A binder to this site on a glutaredoxin family protein from Gammaproteobacteria has to compete with water. The surface is made largely of arginines, lysines, small polar side chains and exposed loop backbone, with little purely hydrophobic area, and each polar group that a binder covers needs a new partner in place of the solvent it loses.

Target sequence: MLRVYGIKNCDTVKKSLKWLDKNEVAYEFIDVRQQPLQKETVSGWLQKLPAESLLNKRSTSWRNLSDEQKSVVDANAIAELVAEQPTLFKRPLVESGQAVHCGFNEKLWSERYL

Starting minibinder, 66 residues: NFFQREFGYDVVETISFDGPKYYYVLYRDGDNLKIVFYDGIKNETEDIDSQDDLAQLMREFMNLLQ

Co-folded model of the target and the binder:
């Protein structure tokens, strides 16, 4: 059972869920705009992924951060930013057992989940 | 234009941020205007999959062009 975090109206998330349905991979989808993301959840992701792999620097949310906010390296502070502005994390974020991954790649997902 | 030479875009306008590391690029694709993200560190373009971001950026570009 995968846990998939994202925003329902994101094209990459839609593609990811369609792929999971097509391949009959069991998952729970968590829409972070409907179920507010807790700082503790993001802190847990940062224990398993580097912040560079998690942060969505192409988003307008990232562009709008101050230089001080963009310079934050403390995992606790990063987790707070991401929980407040969930468009700051790369979507979808997938929890698979103890592993955490960001983004959709059909070849990698086939190797990882099939 | 760098984006035309490197990627073949028919560039209309750009917005840069975080120094000149990142760009949003407005370009013409046939009869349509489209926006792509450029990562200057990776020297790669990436699609923007947030419809809210695309709508906001299009408004910004239109304001720049008037």
């Amino acid at each position: 059972m995968l846990r998939v975090y994202g925003i329902k109206n994101c094209d990459t998330v839609k593609k990811s869920l369609k792929w999971l349905d097509k391949n009959e991979v069991a998952y729970e989808f968590i829409d972070v705009r409907q179920q507010p993301l807790q700082k503790e959840t993001v802190s847990g992701w940062l224990q398993k992924l580097p912040a560079e792999s998690l942060l969505n620097k192409r988003s307008t949310s990232w562009r709008n951060l101050s230089d001080e906010q963009k310079s934050v390296v403390d995992a606790n502070a990063i987790a707070e930013l991401v929980a407040e502005q969930p468009t700051l994390f790369k979507r979808p974020l997938v929890e698979s057992g103890q592993a955490v991954h960001c983004g959709f790649n059909e070849k990698l997902w086939s190797e990882r989940y099939l | 234009n760098f984006f035309q030479r490197e990627f073949g875009y028919d560039v209309v306008e750009t917005i840069s941020f975080d120094g000149p590391k990142y760009y949003y690029v407005l370009y013409r694709d046939g009869d349509n205007l489209k926006i792509v993200f450029y990562d200057g560190i990776k020297n790669e373009t990436e699609d923007i999959d947030s419809q809210d971001d695309l709508a906001q950026l299009m408004r910004e570009f239109m304001n720049l062009l008037q």

All structures and effects on binding were computed rather than measured. In the starting model, binder Glu46 and Asp49 formed salt bridges with target Arg58, while binder Asp18, Asp52 and Glu60 paired with target Lys70, Arg33 and Arg63, respectively. Aromatic residues on the binder's strands lay against target Lys57, Arg58 and Arg63, and its second helix covered target Thr60. Each mutant of the binder was compared with the parent sequence, meaning the best design up to that point.

The first mutant, Phe17Tyr with Asp47Pro, came out ahead in the prediction. On the binder's first strand, Tyr17 kept the phenylalanine's packing against target Arg63 and added a hydrogen bond to the backbone of target Lys57. On the fourth strand, where Asp47 had only grazed target Arg58, the backbone of Pro47 formed a hydrogen bond to it. Either mutation could account for the gain, and both entered the parent sequence.

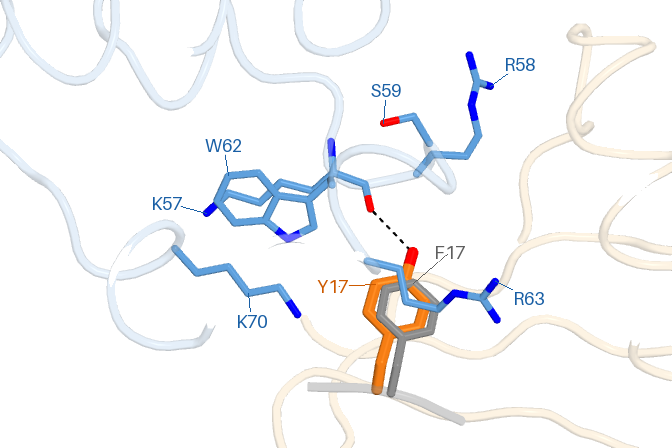
Phe17Tyr is shown with the old side chain in gray, the new one in orange, and target residues including Lys57 and Arg63 in blue. Throughout, dashed lines are the polar contacts of just the one model drawn; only those that persist from model to model count as bonds in the text.

Ile15Val with Asp49Thr fell far behind in the prediction, and no reliable binding arrangement emerged. Binder Ile15, on the first strand, had made only marginal contact with target Arg63, whereas the loop residue Asp49 had hydrogen-bonded to target Thr12 and paired with target Arg58. Threonine cannot supply that charge, making it the likelier cause, although the mutations were not separated.

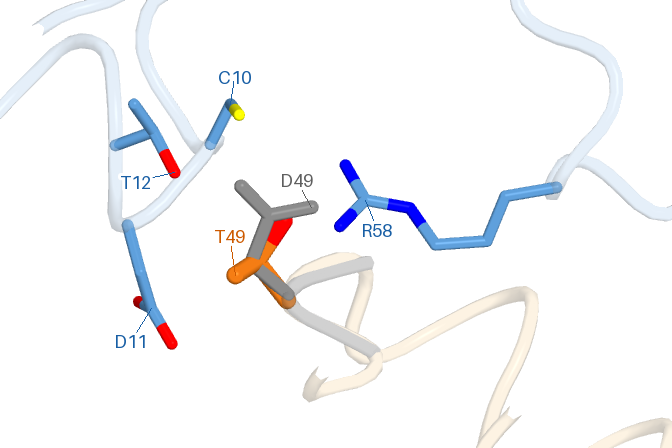
Asp49Thr is overlaid on the parent pose beside target Cys10, Asp11, Thr12 and Arg58.

Combining Phe37Glu with Asp53Asn also put the design far behind, with no dependable model of the complex. Phe37, on the binder's third strand, had rested against target Arg58, and Asp53, in its second helix, had hydrogen-bonded to both the backbone and side chain of target Thr60. The loss could reflect the missing ring, the weaker acceptor offered by a neutral amide, or both.

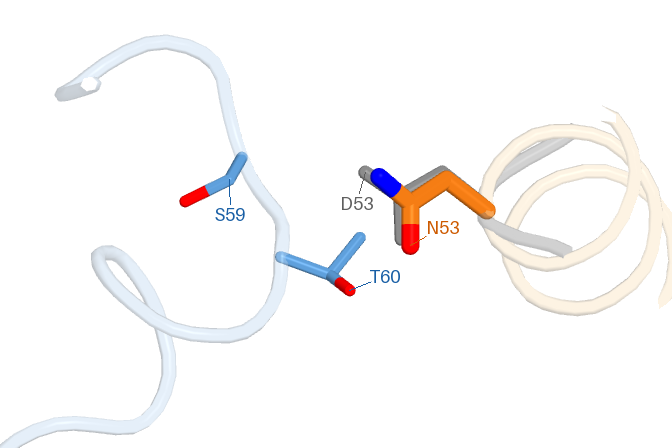
Asp53Asn is superimposed on the parent pose near target Ser59 and Thr60.

Tyr24Arg alone came out far behind in the prediction. From the binder's second strand, the tyrosine had hydrogen-bonded to the backbone of target Arg58 and Ser59 and packed against target Thr60 and Arg63. The mutant could not be placed with confidence, plausibly because a flexible cation between target arginines was a poor substitute for a rigid ring holding a hydroxyl in position.

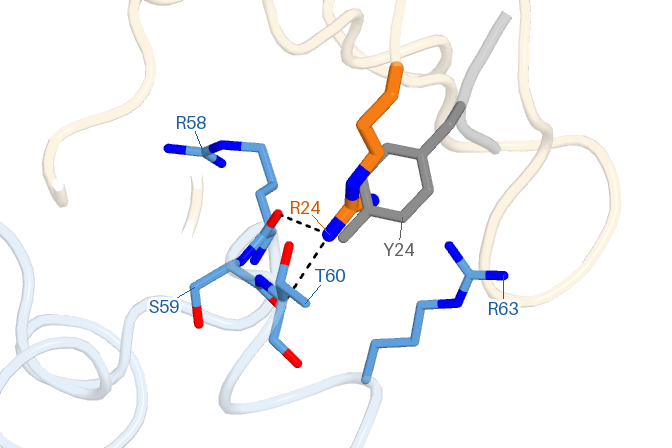
Tyr24Arg appears with target Arg58, Ser59, Thr60 and Arg63.

The prediction placed Glu46Val with Asp53Asn far behind the parent sequence and left its orientation uncertain. Valine on the binder's fourth strand could not preserve the salt bridge to target Arg58, and asparagine again altered the partner of target Thr60. The recurrence cast suspicion on Asp53Asn, but each time a contact with Arg58 had also been removed.

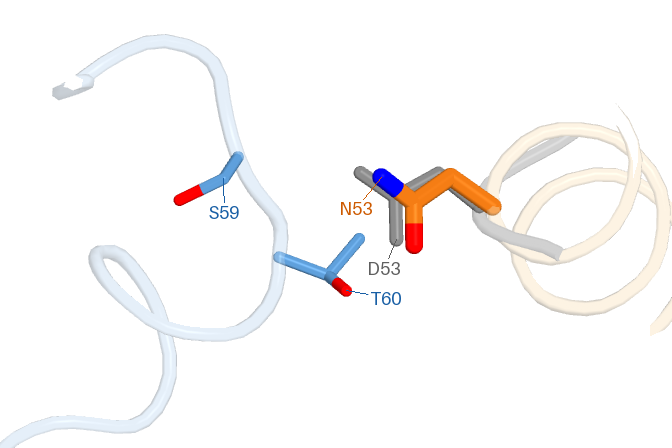
Asp53Asn from this mutant is laid onto the parent pose next to target Ser59 and Thr60.

Asp49Lys with Asp53Leu finished far behind and lacked a well-defined complex. Lysine reversed the charge facing target Arg58, while leucine offered no side-chain hydrogen bonds to target Thr60. Either mismatch might have been sufficient.

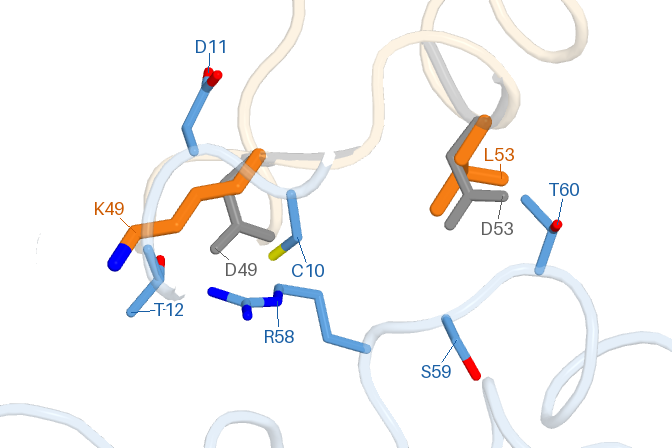
Asp49Lys and Asp53Leu are overlaid on the parent pose among target residues including Thr12, Arg58 and Thr60.

With Tyr17Ala, the binder dropped far behind in the prediction and had no settled position on the target. Alanine removed both the ring that had met target Arg63 and the hydroxyl that had reached the backbone of target Lys57. Since phenylalanine had supported an interface in the starting design, the ring was probably the greater loss.

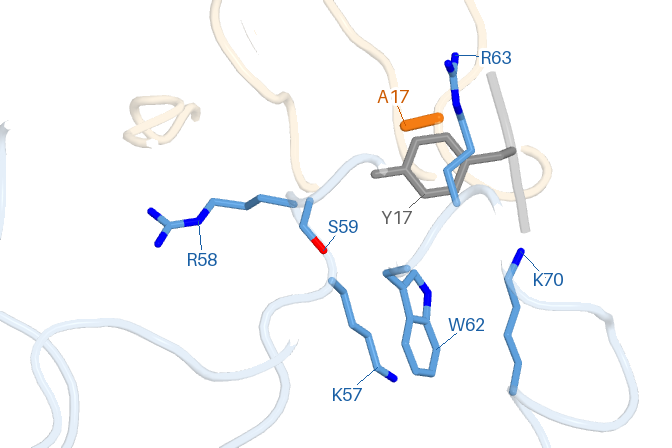
Tyr17Ala is drawn with target residues including Lys57, Trp62 and Arg63.

Gln4Leu with Gly40Ala came out ahead in the prediction, and both mutations were carried forward. Neither binder position, one in the first helix and the other in a loop, touched the target consistently before or after, so the contacts did not explain the gain. An effect on the binder's own fold was possible.

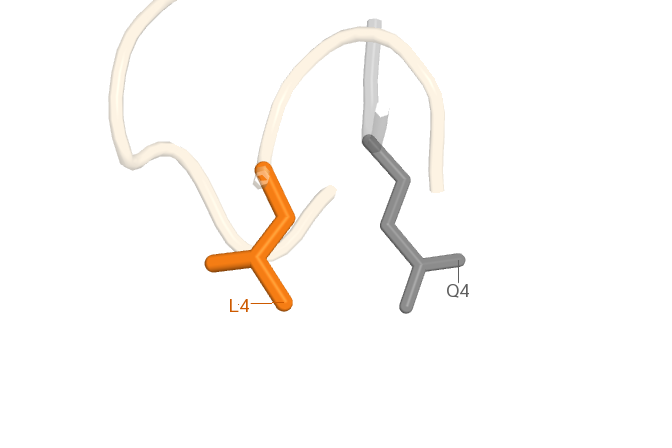
Gln4Leu is shown with no target residue close enough to be drawn.

Against this new parent sequence, Tyr17Gly ended far behind, without a credible docking arrangement. Like alanine, glycine could reproduce neither the packing against target Arg63 nor the hydrogen bond to target Lys57, which strengthened the case for an aromatic side chain here.

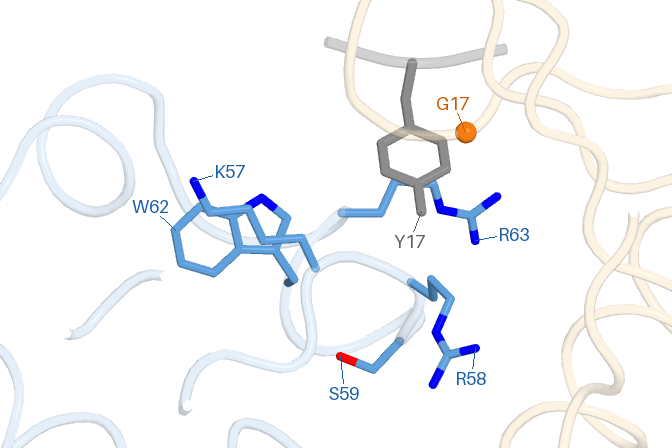
Tyr17Gly appears near target Lys57, Arg58, Ser59, Trp62 and Arg63.

Ser50Glu came out far behind in the prediction. The serine, in the loop before the binder's second helix, had made no persistent target contact, and the mutant gave no trustworthy complex, so lost contacts offered no explanation. One possibility was that another carboxylate was poorly tolerated beside binder Asp49, Asp52 and Asp53.

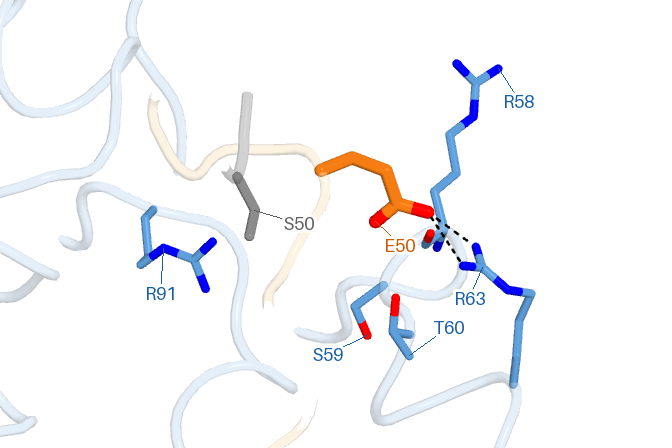
Ser50Glu is shown with target residues including Arg58, Arg63 and Arg91.

Together, Asp18Lys and Glu60Asp left the design far behind and its placement unresolved. Asp18, in a binder loop, had hydrogen-bonded to target Trp62 and paired with target Lys70, which a lysine would be expected to repel. Shortening Glu60 in the binder's second helix kept the charge but may have put target Arg63 out of reach for their salt bridge. The two effects could not be distinguished.

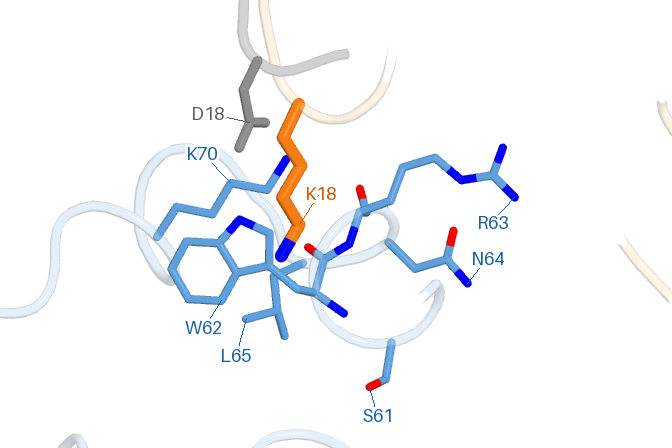
Asp18Lys is superimposed on the parent pose near target residues including Trp62 and Lys70.

Asp49Leu fell far behind in the prediction, with no convincing bound state. In the parent sequence, the aspartate had joined a backbone hydrogen bond with target Asp11 to interactions with target Thr12 and Arg58. Leucine is similarly branched but nonpolar, so this single mutation suggested that the carboxylate itself mattered.

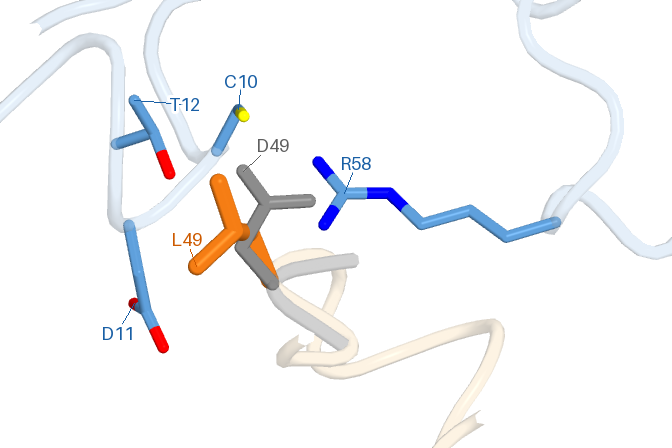
Asp49Leu is laid onto the parent pose beside target Cys10, Asp11, Thr12 and Arg58.

The mutant carrying Tyr24Asn and Asp53Gln came out far behind and was modelled in a different pose. Binder Asn24 made no lasting contact where tyrosine had held the target backbone from Arg58 to Thr60, and binder Gln53 lay against target Glu52 and Ser53 instead of Thr60. Changing both of these partners of Thr60 probably removed support for the original orientation.

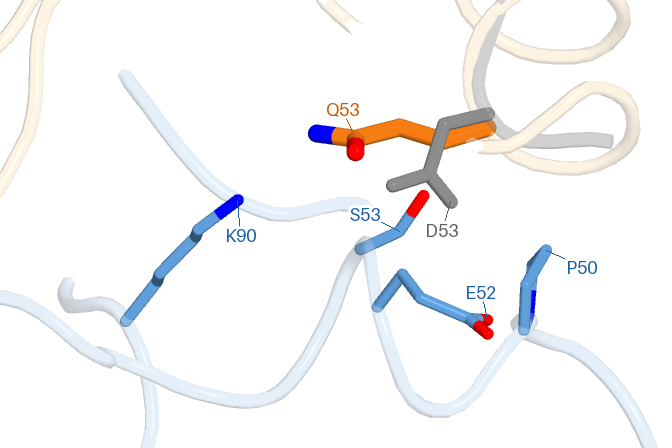
Asp53Gln is shown near target Pro50, Glu52, Ser53 and Lys90, with the parent binder laid onto the new pose.

Asp49Tyr with Asp53Gln likewise landed far behind in the prediction, this time with no reliable pose at all. Tyrosine put a bulky neutral ring where the carboxylate had linked target Thr12 and Arg58, and glutamine lengthened and neutralized the partner of target Thr60. Both changes may have disturbed closely spaced polar contacts.

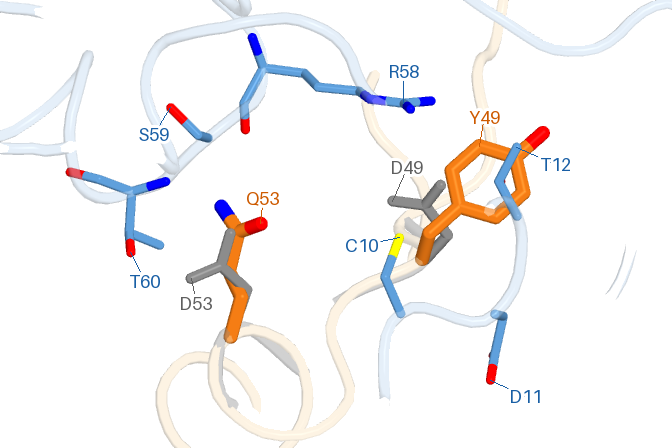
Asp49Tyr and Asp53Gln are overlaid on the parent pose with target residues including Thr12, Arg58 and Thr60.

Ser50Phe moved ahead in the prediction and joined the parent sequence. Where serine had found no steady partner, the ring packed against target Ile7, Asn9, Arg33 and Thr87. Its binder neighbours also gained contacts with target Asn9, Gln51 through packing and Asp52 through a hydrogen bond. The phenylalanine apparently covered an unused patch formed partly by the carbon atoms of polar side chains, a role for which glutamate would have been poorly suited.

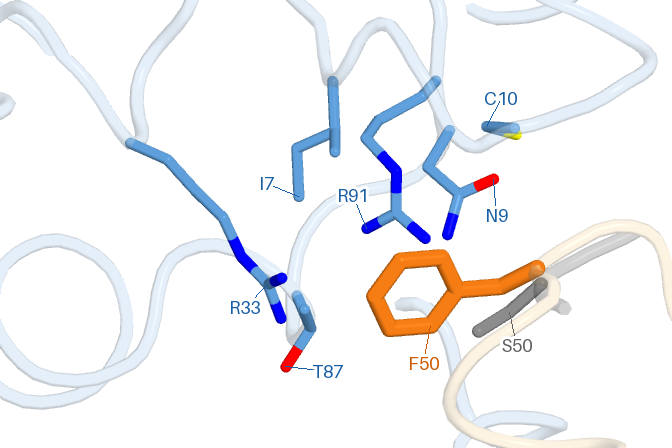
Ser50Phe is drawn among target residues including Ile7, Asn9, Arg33 and Thr87.

Phe50Asp with Gln56Glu came out behind in the prediction. Binder Asp50 exchanged the ring's packing for a salt bridge with target Arg91. In the binder's second helix, Glu56 still lay against target Thr60, and added a hydrogen bond to it and a salt bridge with target Arg63. The new ion pairs, which carry a desolvation cost, may not have repaid the lost packing, although neither mutation was tested alone.

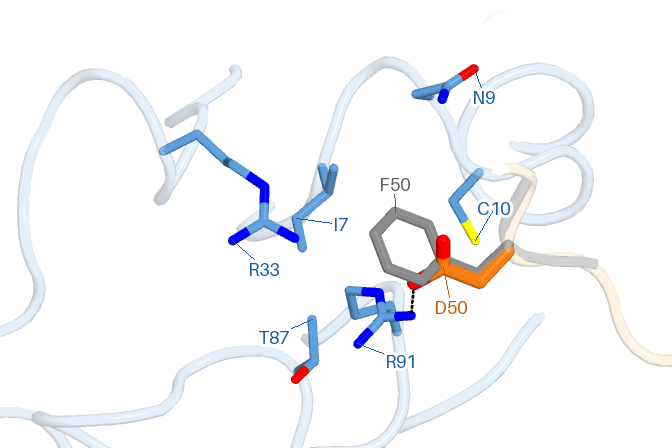
Phe50Asp appears with target residues including Ile7, Arg33, Thr87 and Arg91.

For Tyr17Glu with Asp49His, the prediction put the mutant far behind and yielded no secure placement. Glutamate removed the phenol that had engaged target Lys57 and Arg63. Histidine replaced an aspartate that had fitted against target Cys10, Asp11 and Thr12 while pairing with target Arg58. Both binder positions had been sensitive to single mutations, so either could have been responsible.

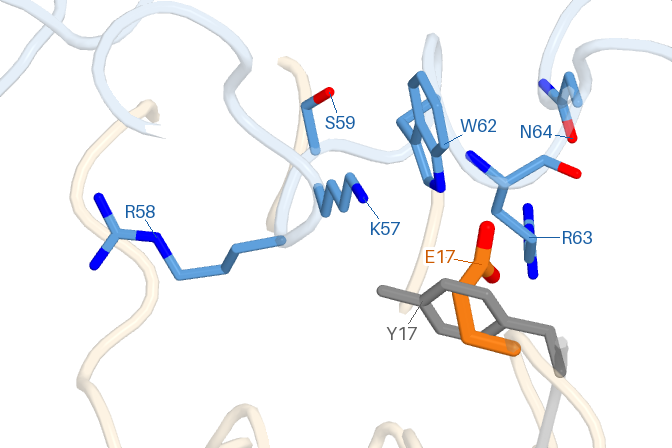
Tyr17Glu is superimposed on the parent pose near target residues including Lys57 and Arg63.

The best design overall carried Gln4Leu, Phe17Tyr, Gly40Ala, Asp47Pro and Ser50Phe. It came out far ahead of the starting design in the prediction, with a confidently modelled interface.

Final sequence: NFFLREFGYDVVETISYDGPKYYYVLYRDGDNLKIVFYDAIKNETEPIDFQDDLAQLMREFMNLLQ

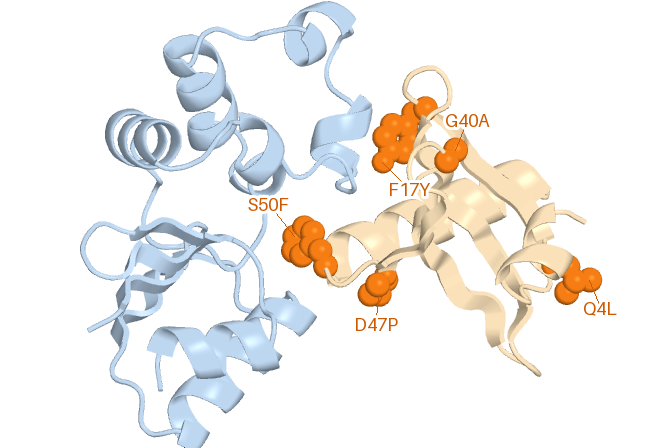
The final complex is shown with the target in pale blue, the binder in pale orange, and side chains that differ from the start as orange spheres.

The predictions favored a binder that combined aromatic packing with precisely placed carboxylates. The preferred rings were tyrosine at binder position 17 for target Lys57 and Arg63, tyrosine at 24 for the target backbone from Arg58 to Thr60, and phenylalanine at 50 for the patch around target Ile7 and Asn9. Among the acids, binder Asp49 had the clearest support, linking target Thr12 and Arg58. Binder Asp53 opposite target Thr60 also appeared worth keeping, as did binder Asp18, Glu46 and Glu60 opposite target Lys70, Arg58 and Arg63, and binder Phe37 against Arg58, although these were changed only in double mutants. The predictions disfavored stripping away the rings, neutralizing those acids, or placing positive charge against the target's basic residues. Extra negative charge was no general remedy either: despite the basic surface, binder position 50 was best served by a nonpolar ring.